A binder at this site on a potassium transporter from Desulfobacterales had to satisfy two kinds of chemistry at once. One side was a helix bearing arginines and a lysine, charges that are costly to shield from water without a partner. Beside it lay strands and loops offering proline, valine, aromatic rings and exposed backbone.

The target sequence was: MVFWILGGGRFGSIAARRLRKREPDAHITIVDSDPEVFCESKEQVDTVVEEGIAFLERNLDDKSRPDWIVATIPVHVAFEWICSTLSDHEVLPLPVPENLFLLLPNSMWGKKGELYVSQADFLCPDNCPEPFDKCFVTGKPRKTEMYRGLEQLKLPEYRSIVIRSHQLAPGVGGYPPSALLSARKEIAEKEGRVLVSTACRCQGVVHACEIRKKV

The starting binder, a 64-residue miniprotein, was: MTEKELLEWARKNPKEGIALLENMLNVFPFTTMMYAGDKKLLKKYAKAFEIVDKILDIVEKEQQ

In silico complex, binder last:
């Protein structure tokens, strides 16, 4: 199995270790713009000194070779990559509509108008030992995965495009290259306002933008 | 709760402890995006991530 890990800091190093633990024969490439992160590499990994989005721009195509892309850098990689590679269009960033802040669970504003959402209630009662795969109050499984809820959004004037992040190991989320390529293709099919999200079962990040063809 | 207290609690409640530690690990990557412009806070989050990861490894091994 082939993995591309964007970022070689603490998150990237732990991701490589946990993926190797699950997939002993995996081919792992770690990408980081700082060569010093690779000086003490202890894993059997390939290393590339490059900025993560630039690496995707250079290497990701219809013949892409990884099974999984693992984003560990503190950016919305899918959104940044789409914006940087959608060359026949203008992508005009917009703040996420305020009604989504009220509608989506445990929502928090980012500094550029993006929205962070979570099904986990971080304001749980003191000394709550409840497993996170169940509702604390009802004891029932959580009914709606975050990525499904975002896919099913009915917001006038917006298309909702979601890249699902799969839990590959504890603390390790990833998506196949085909998910990025499909999302970009879908976005390019029609002008207008789009919500672009990356989400797993519990967490998500939402960006809004307007798509216009270049004259 | 301190690192020692979290470990002791997870040892006494291993099923619940493993689930909690896994969820904490899963939250940190999304949380770091929120604070992308604050290197000091990101360093603290990365440190917390390492601590949770280490505790999870200990408790997982004890359950095998």
């Amino acid at each position: 199995m082939v993995f591309w890990i964007l970022g070689g800091g603490r998150f990237g190093s732990i991701a490589a270790r946990r993926l190797r633990k699950r997939e002993p024969d995996a081919h792992i490439t770690i990408v980081d713009s700082d060569p010093e992160v690779f000086c003490e590499s202890k894993e059997q990994v390939d290393t590339v000194v490059e900025e993560g989005i630039a690496f995707l721009e250079r290497n990701l195509d219809d013949k892409s070779r990884p099974d999984w892309i693992v984003a560990t850098i503190p950016v919305h990689v899918a959104f940044e990559w789409i914006c940087s590679t959608l060359s026949d269009h203008e992508v005009l960033p917009l703040p996420v509509p305020e009604n989504l802040f009220l509608l989506l669970p445990n929502s928090m504003w980012g500094k550029k108008g993006e929205l962070y959402v979570s099904q986990a209630d971080f304001l749980c009662p003191d000394n709550c030992p409840e497993p996170f795969d169940k509702c604390f109050v009802t004891g029932k499984p959580r009914k709606t995965e975050m990525y499904r809820g975002l896919e099913q959004l009915k917001l006038p004037e917006y298309r909702s495009i979601v890249i699902r992040s799969h839990q590959l190991a504890p603390g390790v989320g990833g998506y196949p290259p085909s998910a990025l390529l499909s999302a970009r293709k879908e976005i390019a099919e029609k002008e207008g306002r789009v919500l672009v999200s990356t989400a797993c079962r519990c967490q998500g990040v939402v960006h809004a933008c307007e798509i216009r063809k270049k004259v | 709760m301190t690192e020692k207290e979290l470990l002791e609690w997870a040892r006494k409640n291993p099923k619940e402890g493993i689930a909690l530690l896994e969820n904490m690990l899963n939250v940190f990557p999304f949380t770091t995006m929120m604070y992308a412009g604050d290197k000091k806070l990101l360093k603290k989050y990365a440190k917390a991530f390492e601590i949770v990861d280490k505790i999870l490894d200990i408790v997982e091994k004890e359950q095998q």

All structures and outcomes here are a model's predictions, plausible but untested by experiment.

The starting design, which was the initial lead, met the target through its second and third helices. Each trial made one mutation in the current lead. Mutations always refer to the binder, and the residues they touch to the target unless noted.

The first trial was M33W, in helix 2. The methionine lay against P74, V75, H76, Y116 and V205, and its backbone hydrogen-bonded to Y116. The variant's predicted binding fell far short of the current lead's. The model could not place it reliably, perhaps because a rigid indole was too large for a recess that suited a flexible chain.

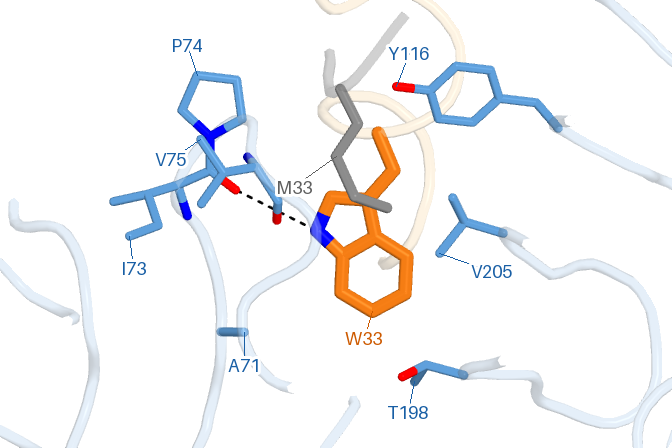
M33W near target P74, V75, Y116 and V205, with the old side chain gray, the new one orange and target residues blue. These views use one predicted model apiece and draw its polar contacts as dashes; a bond that most other predictions lack is treated as absent in the text.

L56D put a carboxylate in helix 3, where leucine had rested on R18 and P170. It produced much weaker predicted binding, with no dependable pose. An acid beside an arginine looks attractive, but the leucine was probably covering the proline ring and the arginine's hydrocarbon stem, a poor job for aspartate.

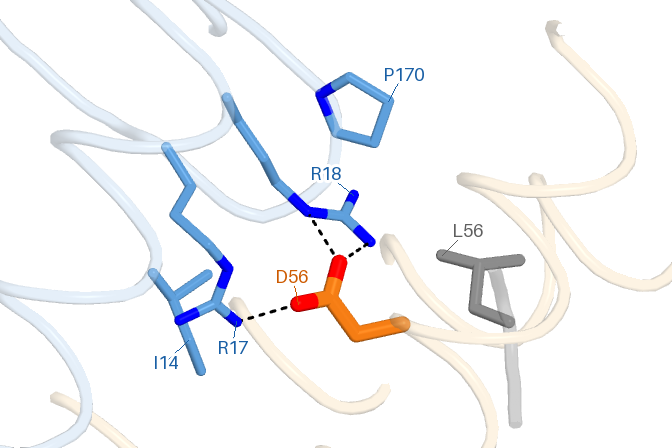
L56D with target R17, R18 and P170.

L56A trimmed the same leucine, with its R18 and P170 contacts, to a methyl group. In the model this strongly disfavored complex formation, and the placement was again uncertain. Since alanine added no charge, the loss of nonpolar bulk was the simplest explanation for both results.

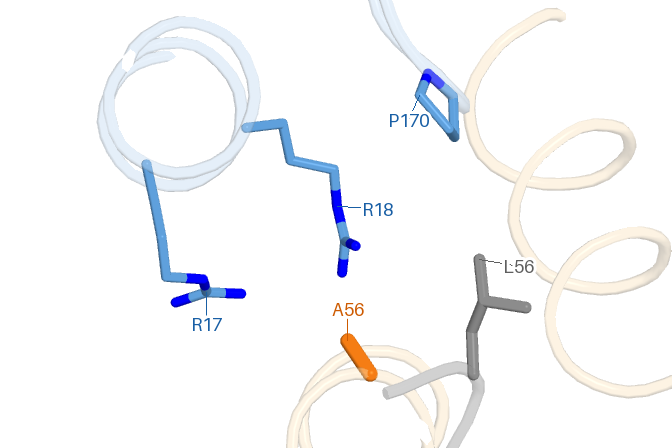
L56A beside target R18 and P170.

A46F enlarged a helix 3 alanine that sat against R10. We would expect weaker binding than the current lead's. The phenyl ring only grazed F11, the R10 contact was gone, and binder V27 lost touch with F122. The ring may have nudged the binder out of place while burying little itself.

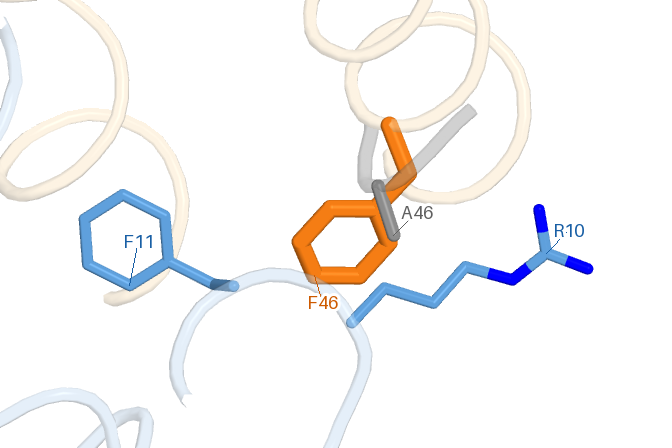
A46F with target R10 and F11.

D57H replaced a helix 3 aspartate that formed salt bridges with R17 and K21. A great deal of predicted affinity was lost, and no trustworthy complex emerged. Histidine, mostly uncharged at neutral pH, presumably could not compensate those positive charges.

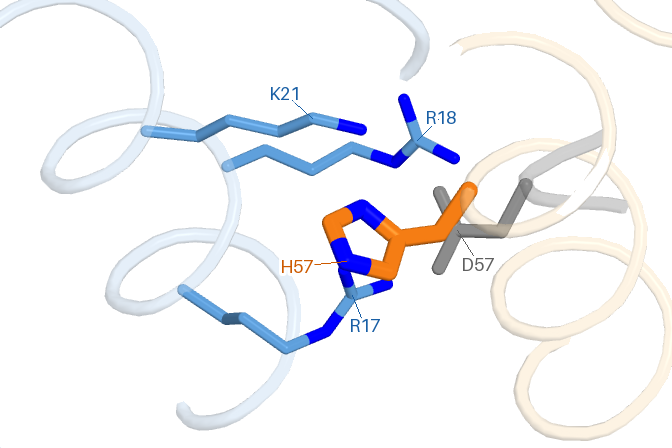
D57H, overlaid on the earlier design's pose, near target R17, R18 and K21.

Y35D changed a helix 2 tyrosine that had no persistent contact with the target. The variant was predicted to bind far worse, and its position was unresolved. The contacts did not explain this, though the ring may have supported the binder's fold, and aspartate is a poor helix former.

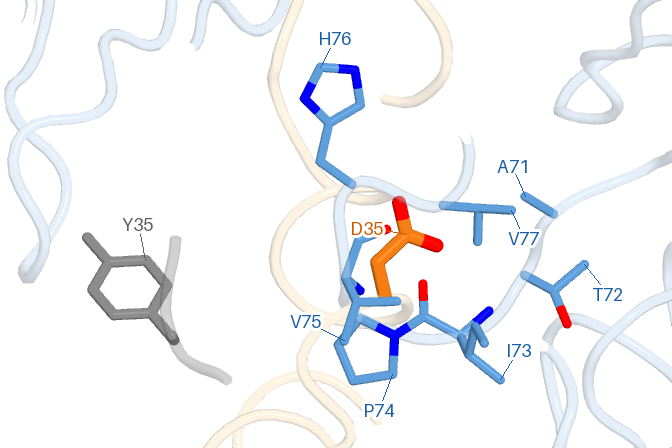
Y35D, overlaid on the earlier design's pose, near the target segment from A71 to V77.

F30R exchanged a helix 2 phenylalanine, which lay over Q203 and G204, for a long cation. Its modelled binding badly underperformed the current lead's, without a well-defined pose. Glycine leaves a flat stretch of strand that a ring can cover, and a charge there was probably costly to strip of water.

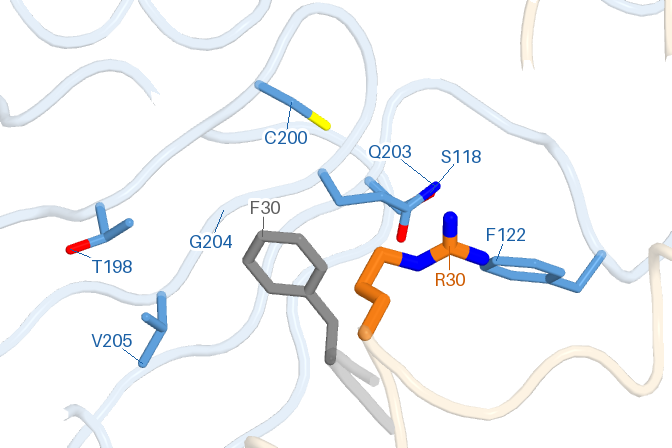
F30R, overlaid on the earlier design's pose, near target F122, Q203 and G204.

F30Y kept the ring that covered Q203 and G204 and added a hydroxyl. The predicted result was weaker binding. Tyrosine retained those contacts, reached C200 and hydrogen-bonded to its backbone. That bond apparently did not repay the cost of accommodating a polar group.

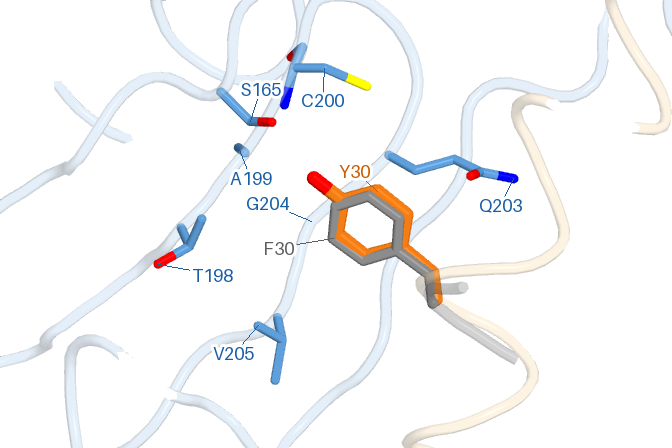
F30Y with target C200, Q203 and G204.

F30Q offered Q203 and G204 a neutral amide in place of the phenyl ring. This seemed to disfavor the complex heavily, and the model settled on no firm arrangement. Together, the substitutions suggested that this patch wanted an aromatic face, preferably an entirely nonpolar one.

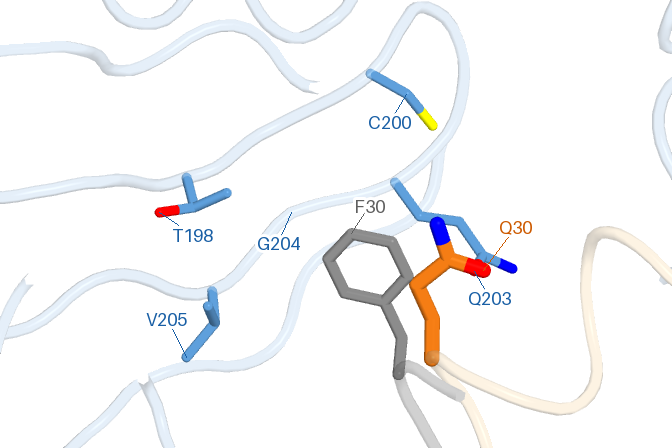
F30Q among target C200, Q203, G204 and V205.

V27Q lengthened a helix 2 valine that touched F122. We would expect stronger binding than the current lead's, and the mutation was carried forward. The glutamine lay against Q203, while binder F30 gained T198 and V205 and binder P29 left F11. Glutamine's longer reach and greater comfort in a helix may have let F30 seat more fully.

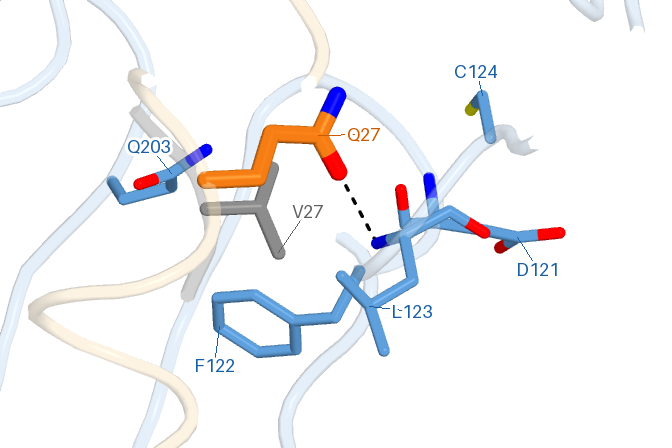
V27Q near target F122, L123 and Q203.

L41A, made on the V27Q design, shortened a helix 3 leucine with no lasting target contact. Predicted affinity was gained, so the current lead now carried both mutations. Alanine made no steady contact either, and binder A36 came away from P74. The contacts left the gain unexplained, although a small shift in helix packing was possible.

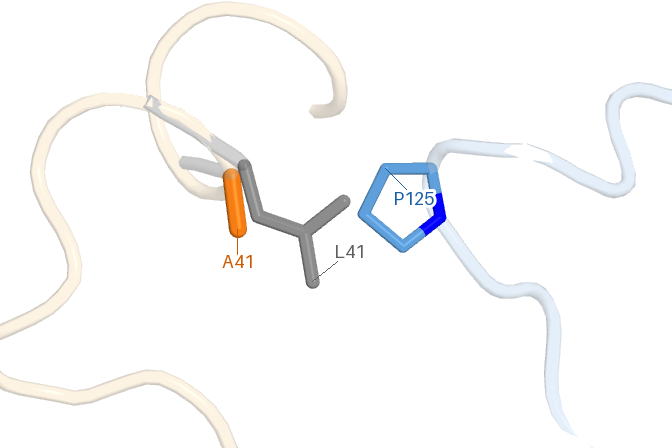
L41A with target P125.

M33I put a branched side chain in the recess lined by P74, V75, H76, Y116 and V205. The model indicated that it probably bound far worse than the current lead. Isoleucine kept V75, V205 and Y116, including the backbone hydrogen bond, but missed P74 and H76, while binder A36 regained P74. Taken with the tryptophan result, this suggested that methionine's slender, flexible shape mattered more than hydrophobicity alone.

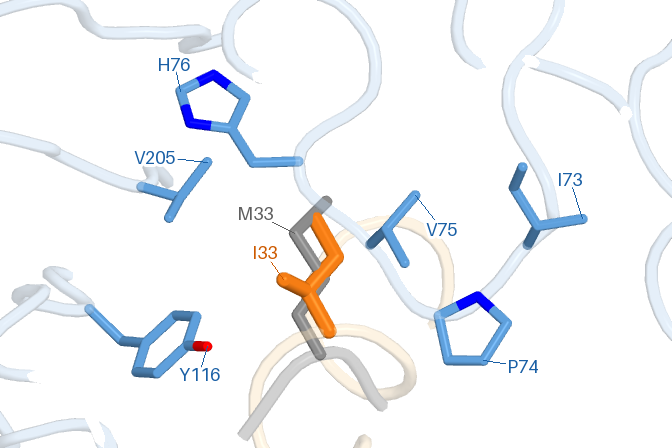
M33I among target P74, V75, H76, Y116 and V205.

N23R added a positive charge in helix 2, at an asparagine that did not consistently touch the target. Predicted binding roughly paralleled the current lead's, and the mutation was not kept. Arginine found no regular partner either, probably remaining in solvent, and a new contact between binder I51 and P129 brought no evident benefit.

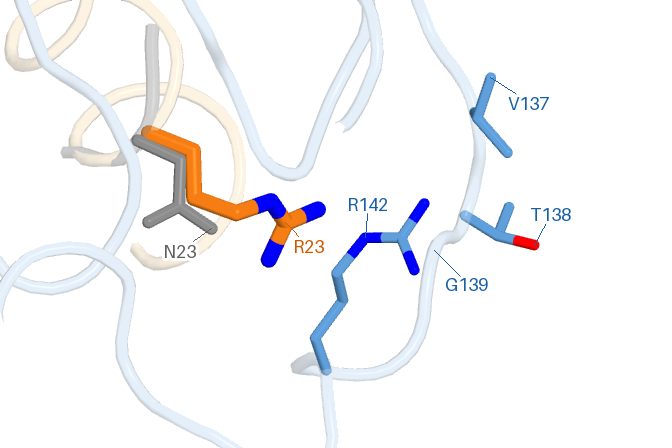
N23R near target V137, T138, G139 and R142.

Y45L replaced a helix 3 tyrosine that only brushed F11. It produced far weaker computed binding and no credible placement. So slight a contact could hardly account for that, and the ring may instead have braced the binder's own helices.

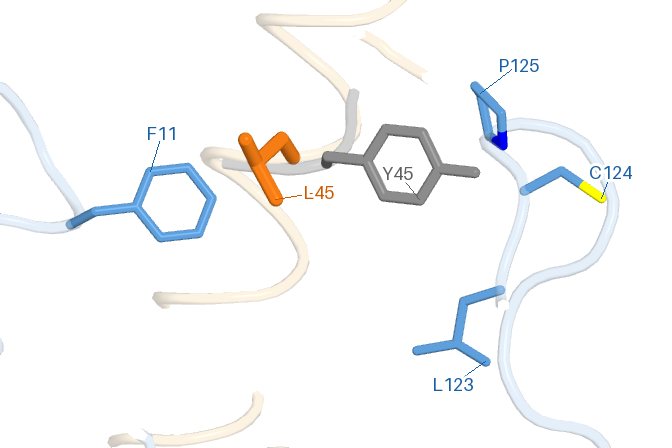
Y45L, overlaid on the earlier design's pose, near target F11, L123 and P125.

T32I swapped a helix 2 threonine resting on F11 for a similarly branched but nonpolar residue. This seemed to favor complex formation, and the variant became the current lead. Isoleucine kept F11 and also reached P74, probably because an ethyl group in place of the hydroxyl could fill the hydrophobic space between them.

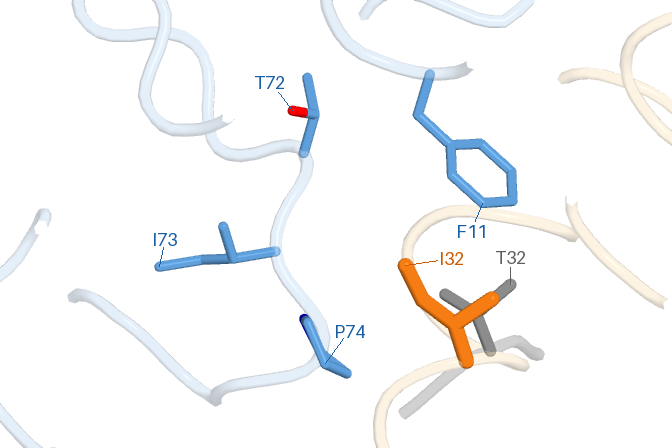
T32I with target F11, I73 and P74.

The best design overall combined V27Q, L41A and T32I. It was predicted to bind far better than the start, with a confidently modelled interface in which Q27 now lay against F122.

Its sequence was: MTEKELLEWARKNPKEGIALLENMLNQFPFTIMMYAGDKKALKKYAKAFEIVDKILDIVEKEQQ

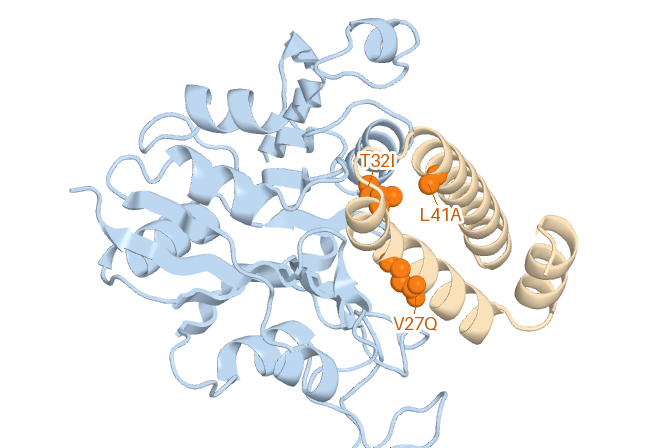
The final complex, with the target pale blue, the binder pale orange and side chains that differ from the start as orange spheres.

For this target, the predictions favored closely fitted nonpolar side chains along binder helix 2: phenylalanine at 30 over Q203 and G204, isoleucine at 32 between F11 and P74, and methionine at 33 against V75, H76, Y116 and V205, with glutamine at 27 alongside. On helix 3 they favored a small residue at 46, leucine at 56 against R18 and P170, and an acid at 57 facing R17 and K21. Binder E50, D53 and E60 also paired with the basic helix, N26 hydrogen-bonded to Q167 and G171, and F28 and F49 covered F11, though none of these was varied.

The predictions argued against polar groups at 30, bulk or branching at 33, a large ring at 46, a small or acidic residue at 56, and removing the charge at 57. Binder positions with little target contact also mattered, since the model preferred alanine at 41 and keeping the tyrosines at 35 and 45.